Engineer: The target is a bacterial arylsulfate sulfotransferase-like protein.

Target sequence: MSGPRPDKIDTGEIKRSVTIAGHRTSISLERPFWDVLKELACTEKTSVNELVRRIDTRRDGQGSLSSAIRLYVLNALREKTGKVCDKGE

Starting minibinder: NSEDEAEDAKDAKESAKEGDSPESRRARLIRFLTRLTLRGMKREGKNLSARQAYTLLDQIRSFRRIFPKFAKRFRRLERRRLRFIRRYNQ

Folding the sequences together gives this model.
Amino acid sequence: MSGPRPDKIDTGEIKRSVTIAGHRTSISLERPFWDVLKELACTEKTSVNELVRRIDTRRDGQGSLSSAIRLYVLNALREKTGKVCDKGE
Amino acid sequence: NSEDEAEDAKDAKESAKEGDSPESRRARLIRFLTRLTLRGMKREGKNLSARQAYTLLDQIRSFRRIFPKFAKRFRRLERRRLRFIRRYNQ
Repeated sequence: MSGPRPDKIDTGEIKRSVTIAGHRTSISLERPFWDVLKELACTEKTSVNELVRRIDTRRDGQGSLSSAIRLYVLNALREKTGKVCDKGE
Repeated sequence: NSEDEAEDAKDAKESAKEGDSPESRRARLIRFLTRLTLRGMKREGKNLSARQAYTLLDQIRSFRRIFPKFAKRFRRLERRRLRFIRRYNQ
């Protein structure tokens, strides 16, 4: 699936647990954010967990982790990095 | 809130008129996800401590700078957080 279709997307948040520095942290994001985050992790040859850990570190306590992840995803989409993993490998 | 709803309805109408190029699809996705971010930050604003309110304010300002098409919406959210901080410090 290359991305969500805006007119049929469930806008509800999905809560998932992620391990950061040995601690389980709960994160709530809408499905399209989870989908793009998975693609970005795949592109960078890492796990979603590790990518979230990096985002948390760079956030340095500024704002919420969920919003920091959303900003990361939105910036990556603006820079055209979201689909490399599946296409033209 | 009612301004946000009116802006969302206008965006939906404009998005329906856009073509189906990869660039148009990406732009629509970015606008959609940015609206979801605004909604999420409004929810995060409930039951804040003063410290949390200050850190969220910095984050809202970052979004406002990065997404100029949504600067008005983020500025409204920023003003709400400032009013909350002001009352909390009274």

All structures and binding effects discussed here are inferred by computation, not measured.

What does the first step, R26Q/D58S, do?

Analyst: Predicted binding is essentially unchanged, so the starting design remains the reference. In binder helix 2, Gln26 trades a like-charge approach to target Lys80 for a hydrogen bond to the target's Leu77 backbone. In helix 3, Ser58 hydrogen-bonds to target Gln62, which Asp58 only grazes.

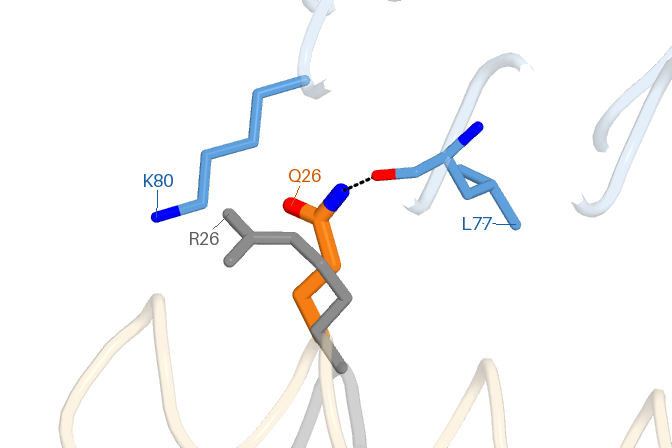
R26Q near target Leu77 and Lys80, with the old side chain gray, the new one orange and target residues blue. In every panel, a dashed line is a polar contact in that particular model; the description keeps to bonds found in a majority of the models.

Engineer: What about R39E/F63Y?

Analyst: Predicted binding is weaker. Binder Arg39 contacts target Thr11 and forms a salt bridge with Glu30; Glu39 does neither, perhaps because the two acids repel. Binder Tyr63 still packs against target Leu71 and Leu74, and adds hydrogen bonds to the target backbone.

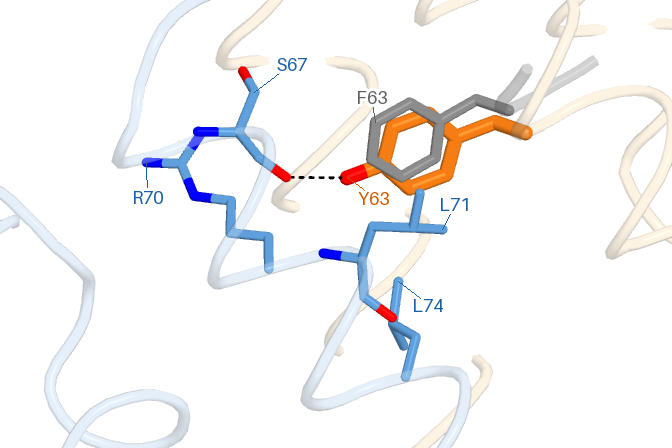
F63Y beside target Ser67, Arg70, Leu71 and Leu74.

Engineer: And T37V/F63I?

Analyst: Predicted affinity decreases sharply, and the binder cannot be placed reliably. The replacements remove a hydroxyl beside target Arg70 and an aromatic ring against target Leu71 and Leu74. Either loss could matter.

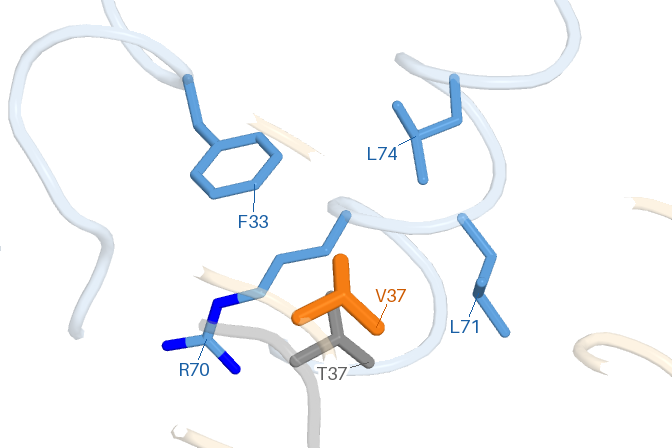
T37V near target Phe33, Arg70, Leu71 and Leu74.

Engineer: How does L36I/R39W fare?

Analyst: It is expected to hurt. Binder Ile36 keeps leucine's packing against target Glu30 and Phe33 but loses Thr11 and Arg70. Binder Trp39 finds no lasting partner, so the salt bridge to target Glu30 disappears again.

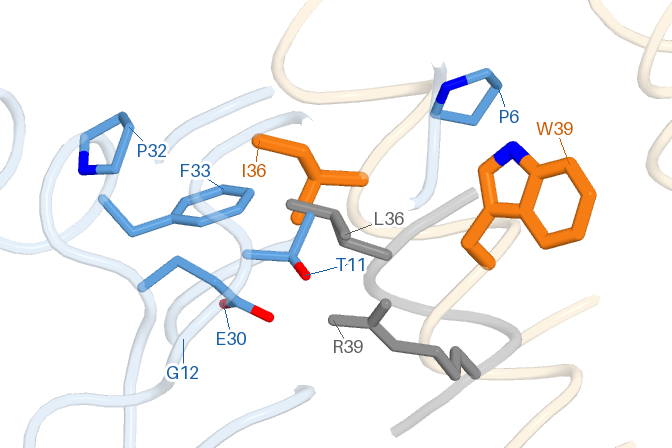
L36I/R39W near target Thr11, Glu30, Pro32 and Phe33.

Engineer: What happens with L36Q/G40A?

Analyst: Predicted binding is about the same, and the reference stays. Binder Gln36 packs only against target Glu30, while Ala40 just brushes target Arg70. Binder Arg39 loses its salt bridge here too, suggesting that this pairing is dispensable.

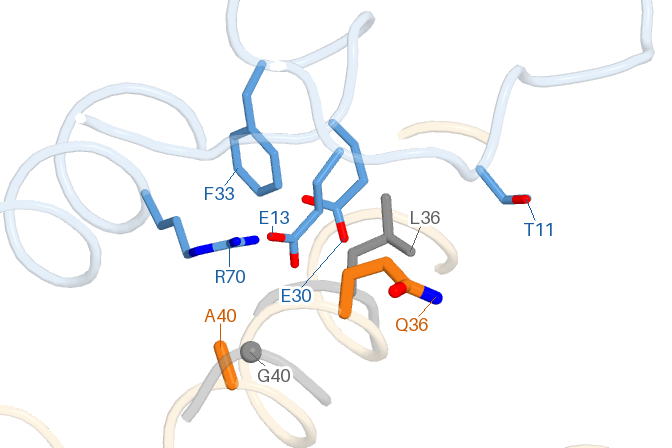
L36Q/G40A near target Thr11, Glu13, Glu30, Phe33 and Arg70.

Engineer: What about F67L/F84L?

Analyst: This design is predicted to bind much more tightly and becomes the reference. In a binder loop, Phe67 lies against target Leu74 and Arg78, whereas Leu67 only grazes Leu74. Nearby, binder Ser62 and Ile66 gain packing against target Leu71 and Leu74, respectively, so the smaller residue may let helix 3 settle. Position 84, in binder helix 4, has no steady target contact either way, but could contribute indirectly.

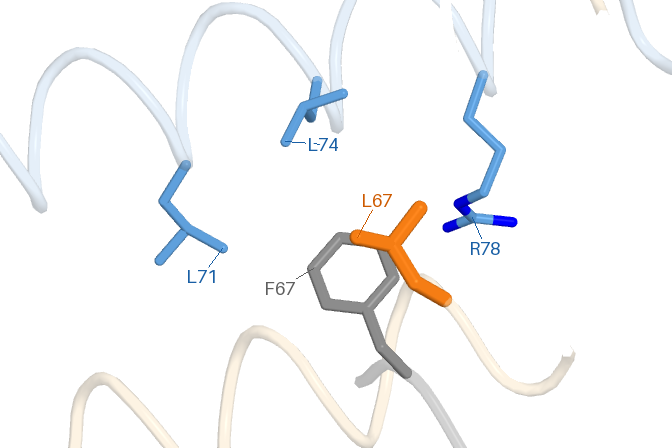
F67L beside target Leu71, Leu74 and Arg78.

Engineer: From that reference, what does L36R/T37Y do?

Analyst: Predicted binding is greatly reduced. Binder Arg36 adds a salt bridge to target Glu30, and Tyr37 reaches beyond target Arg70 to Leu71 and Leu74. However, the binder shifts, and its Gln59 loses target Gly63 and Ser64. The added bulk may disturb the wider fit.

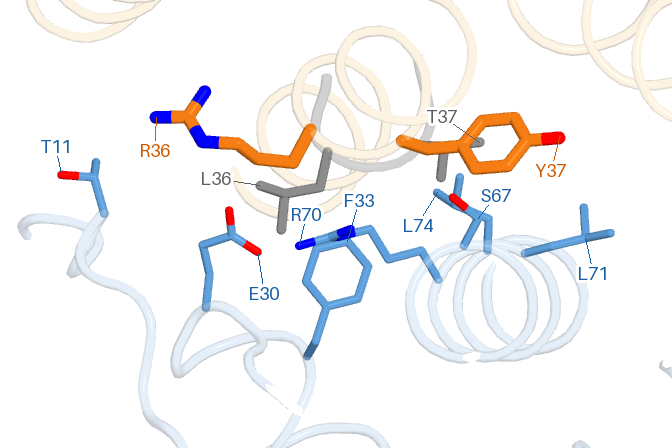
L36R/T37Y near target Glu30, Arg70, Leu71 and Leu74, with the old binder superimposed on the new pose.

Engineer: And R43M/F63H?

Analyst: Predicted binding is far weaker, with no dependable arrangement of the complex. Binder Met43 lacks the charge that pairs Arg43 with target Glu13, and His63 puts a polar ring where phenylalanine meets target Leu71 and Leu74. Both are plausible causes.

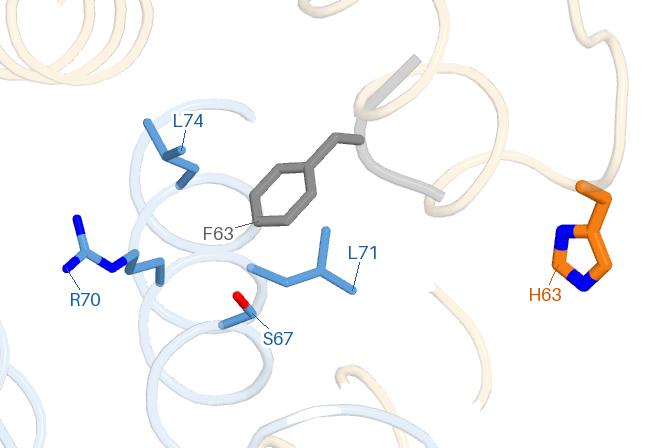
F63H near target Ser67, Arg70, Leu71 and Leu74, with the variant superimposed on the reference pose.

Engineer: What comes of L29F/L67F?

Analyst: Predicted affinity decreases. Binder Phe29 keeps target Leu77 and also reaches Pro4, Pro32 and Val36. With Phe67 restored, though, binder Ile66 loses target Leu74, consistent with the ring hindering its neighbour.

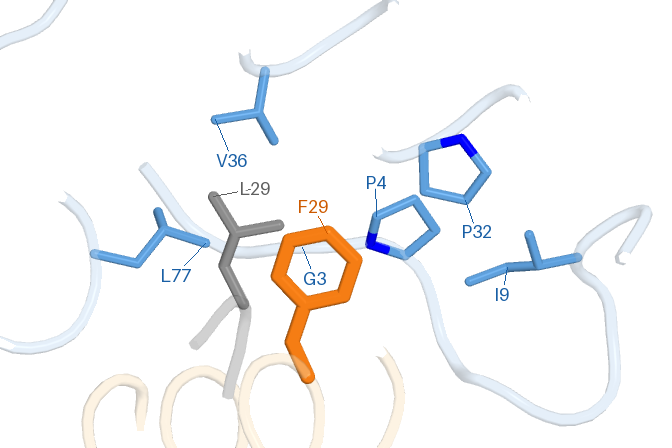
L29F among target Pro4, Pro32, Val36 and Leu77.

Engineer: How about I30V/K69L?

Analyst: That step is expected to hurt considerably. Binder Val30 retains target Leu77, and Leu69, in the binder loop, packs against target Arg78 where lysine has no steady contact. The binder moves, and its Gln59 and Ser62 lose contacts, possibly because the new hydrophobic residue favors another orientation.

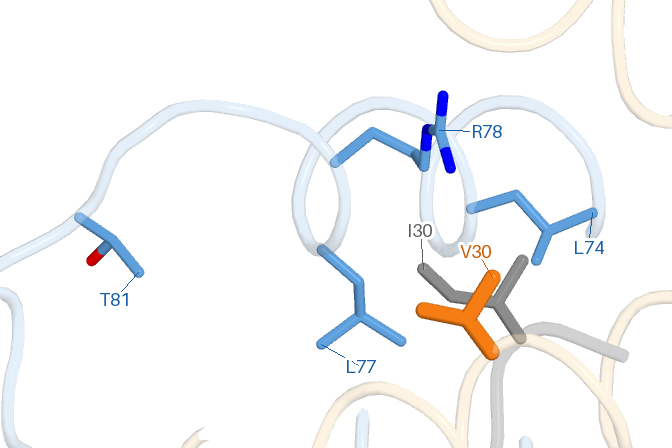
I30V near target Leu74, Leu77, Arg78 and Thr81.

Engineer: What does L33V/E44W give?

Analyst: The design is predicted to bind far more weakly, and its placement is uncertain. Valine may be too short to replace binder Leu33 against target Pro32, Phe33 and Leu74. Tryptophan may also crowd target Ser64 and Ser67, which binder Glu44 only skims.

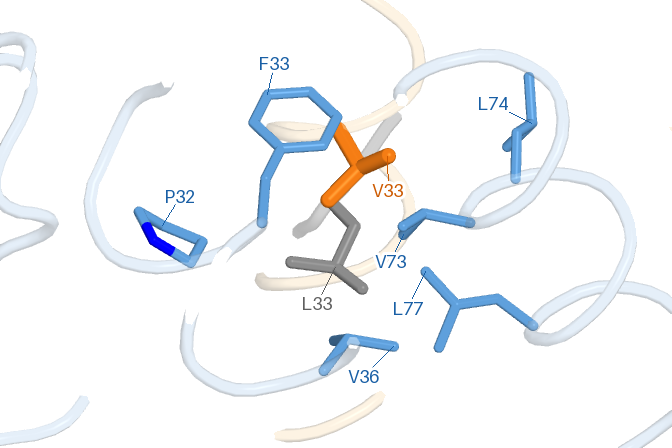
L33V among target Pro32, Phe33, Val36 and Leu74.

Engineer: And F32L/L67F?

Analyst: Predicted binding is much weaker. Binder residue 32 exchanges target Pro32 for Ile9. Binder Phe67 regains target Leu74 and Arg78, while its neighbour Ile66 loses both, along with Leu71. This again suggests competition between these neighbours, although F32L may share the blame.

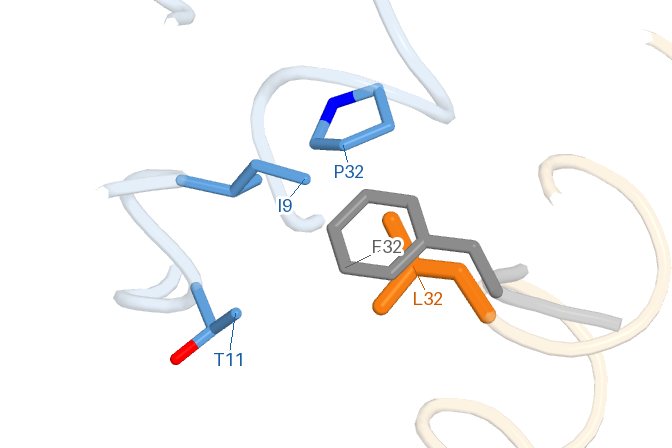
F32L near target Ile9, Thr11 and Pro32.

Engineer: What about L29F/D58P?

Analyst: Predicted binding is reduced. Binder Phe29 again reaches more of the target, but the pose changes, and binder Gln59 and Ser62 lose contacts. Pro58 gives up a light touch on target Gln62 and, lacking a backbone amide hydrogen, may distort binder helix 3.

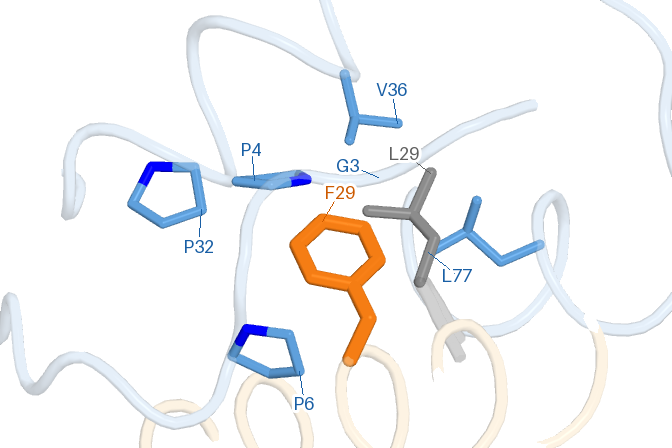
L29F near target Gly3, Pro4, Pro32, Val36 and Leu77.

Engineer: How does I30V/L56M fare?

Analyst: Predicted affinity increases, making this the reference. Binder Val30 keeps target Leu77 and adds Arg78, while Met56 keeps target Gly63 but loses Ser64. These small differences do not clearly explain the gain, and neither replacement can be credited alone. Valine's presence here does point to K69L as the likelier problem earlier.

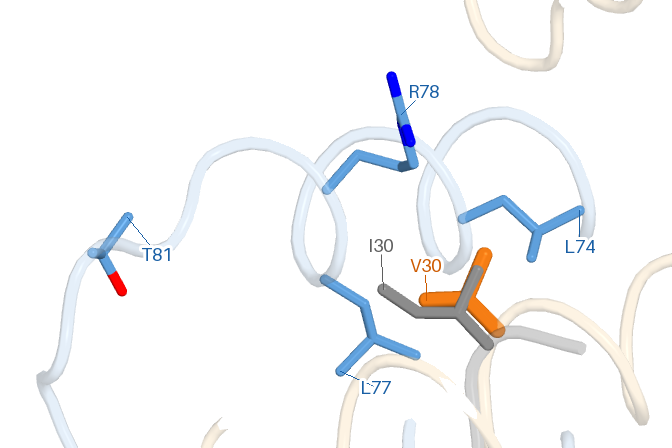
I30V beside target Leu74, Leu77, Arg78 and Thr81.

Engineer: What follows from F32N/M56L?

Analyst: It is expected to hurt. Binder Phe32 rests against target Thr11 and Pro32, whereas the small, polar Asn32 hardly reaches target Ile9. Binder Leu56 recovers target Ser64. Losing the ring, the methionine or both could be responsible.

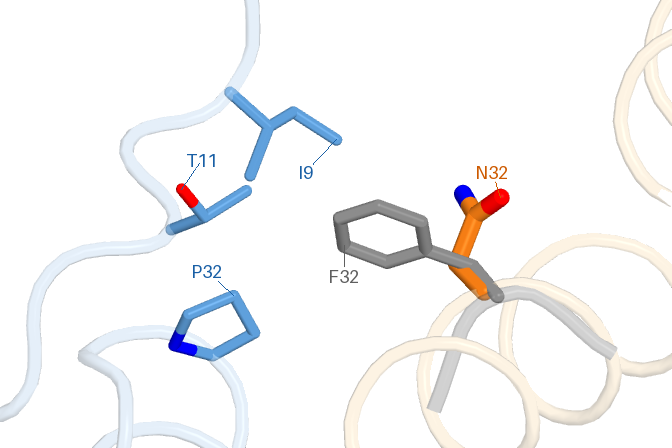
F32N near target Ile9, Thr11 and Pro32.

Engineer: And D4E/T34I?

Analyst: Predicted binding is weaker. Position 4, in binder helix 1, makes no steady target contact with either acid. Binder Ile34 packs against target Leu74, which threonine only brushes, but binder Leu29 loses target Leu77. Binder Arg43 also nears the like-charged target Arg70, which may add to the cost.

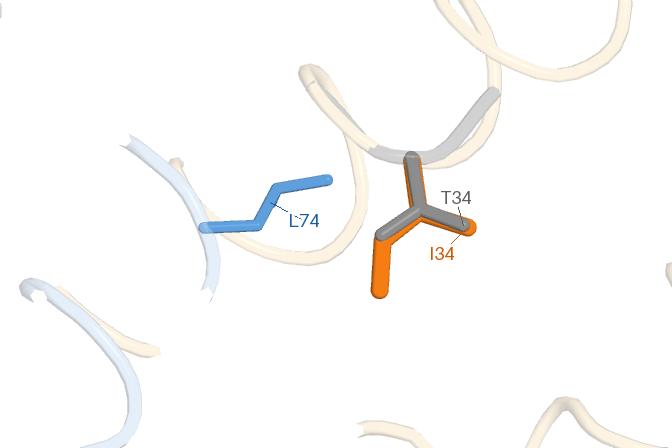
T34I beside target Leu74.

Engineer: What does L29I/T55Y do?

Analyst: Predicted affinity decreases. Binder Ile29 loosens leucine's contact with target Leu77. Binder Thr55 packs against target Gln62 and hydrogen-bonds to the Gly63 backbone, whereas Tyr55 scarcely meets either. A short hydroxyl side chain probably suits this target loop better than a long aromatic one.

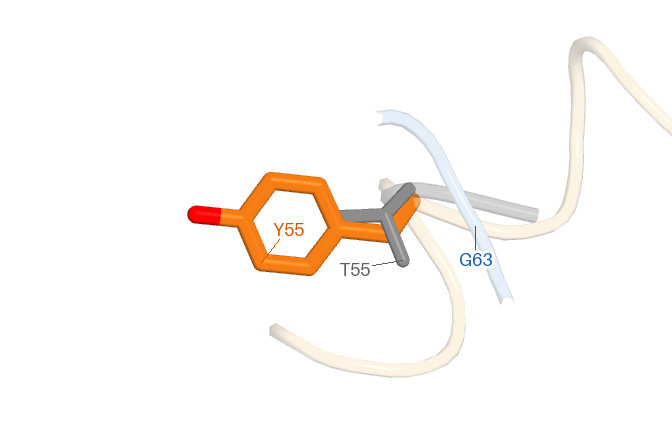
T55Y near target Gly63, with the old binder superimposed on the new pose.

Engineer: How about D58Q/F63L?

Analyst: Predicted binding is greatly reduced. Binder Gln58 loses aspartate's contact with target Gln62, and Leu63 keeps target Leu71 and Leu74 but loses Arg70. Binder Thr55 and Gln59 also lose hydrogen bonds to the target loop, suggesting a broader loosening of helix 3.

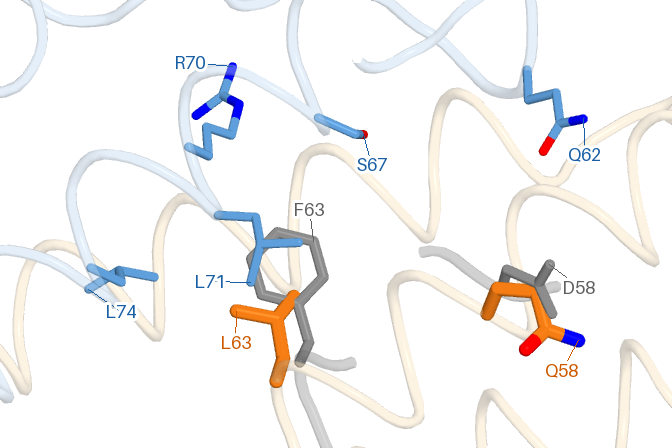
D58Q/F63L near target Gln62, Ser67, Arg70, Leu71 and Leu74.

Engineer: Which design is best overall?

Analyst: The one carrying I30V/L56M/F67L/F84L. It is predicted to bind much more tightly than the start, with a confidently modelled interface.

Final sequence: NSEDEAEDAKDAKESAKEGDSPESRRARLVRFLTRLTLRGMKREGKNLSARQAYTMLDQIRSFRRILPKFAKRFRRLERRRLRLIRRYNQ

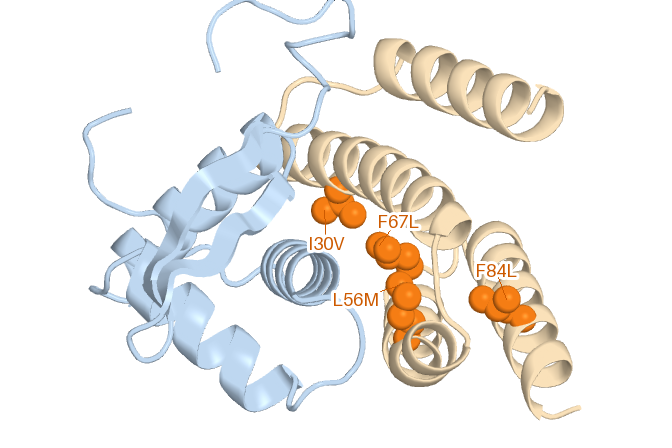
The final complex, with the target pale blue, the binder pale orange and side chains that differ from the start as orange spheres.

Engineer: What does this target want from a binder?

Analyst: The predictions favor hydrophobic coverage of target Pro32, Phe33, Leu71, Leu74 and Leu77. Binder helix 2 supplies aliphatic Leu29, Val30, Leu33 and Leu36 alongside aromatic Phe32, although glutamine appears tolerated at 36. Helix 3 adds Phe63 and Ile66, and every step replacing Phe63 weakens predicted binding. Leucine appears preferable to phenylalanine at binder position 67.

They also favor polar binder residues, Thr55 and Gln59, hydrogen-bonding to the target backbone from Gln62 to Ser64, with binder Met56 packed alongside and a positive Arg43 facing target Glu13.

They disfavor added bulk at binder positions 29, 37 and 55, proline in helix 3, and new contacts that displace this helix. Because replacements come in pairs throughout, each single-position preference remains an inference.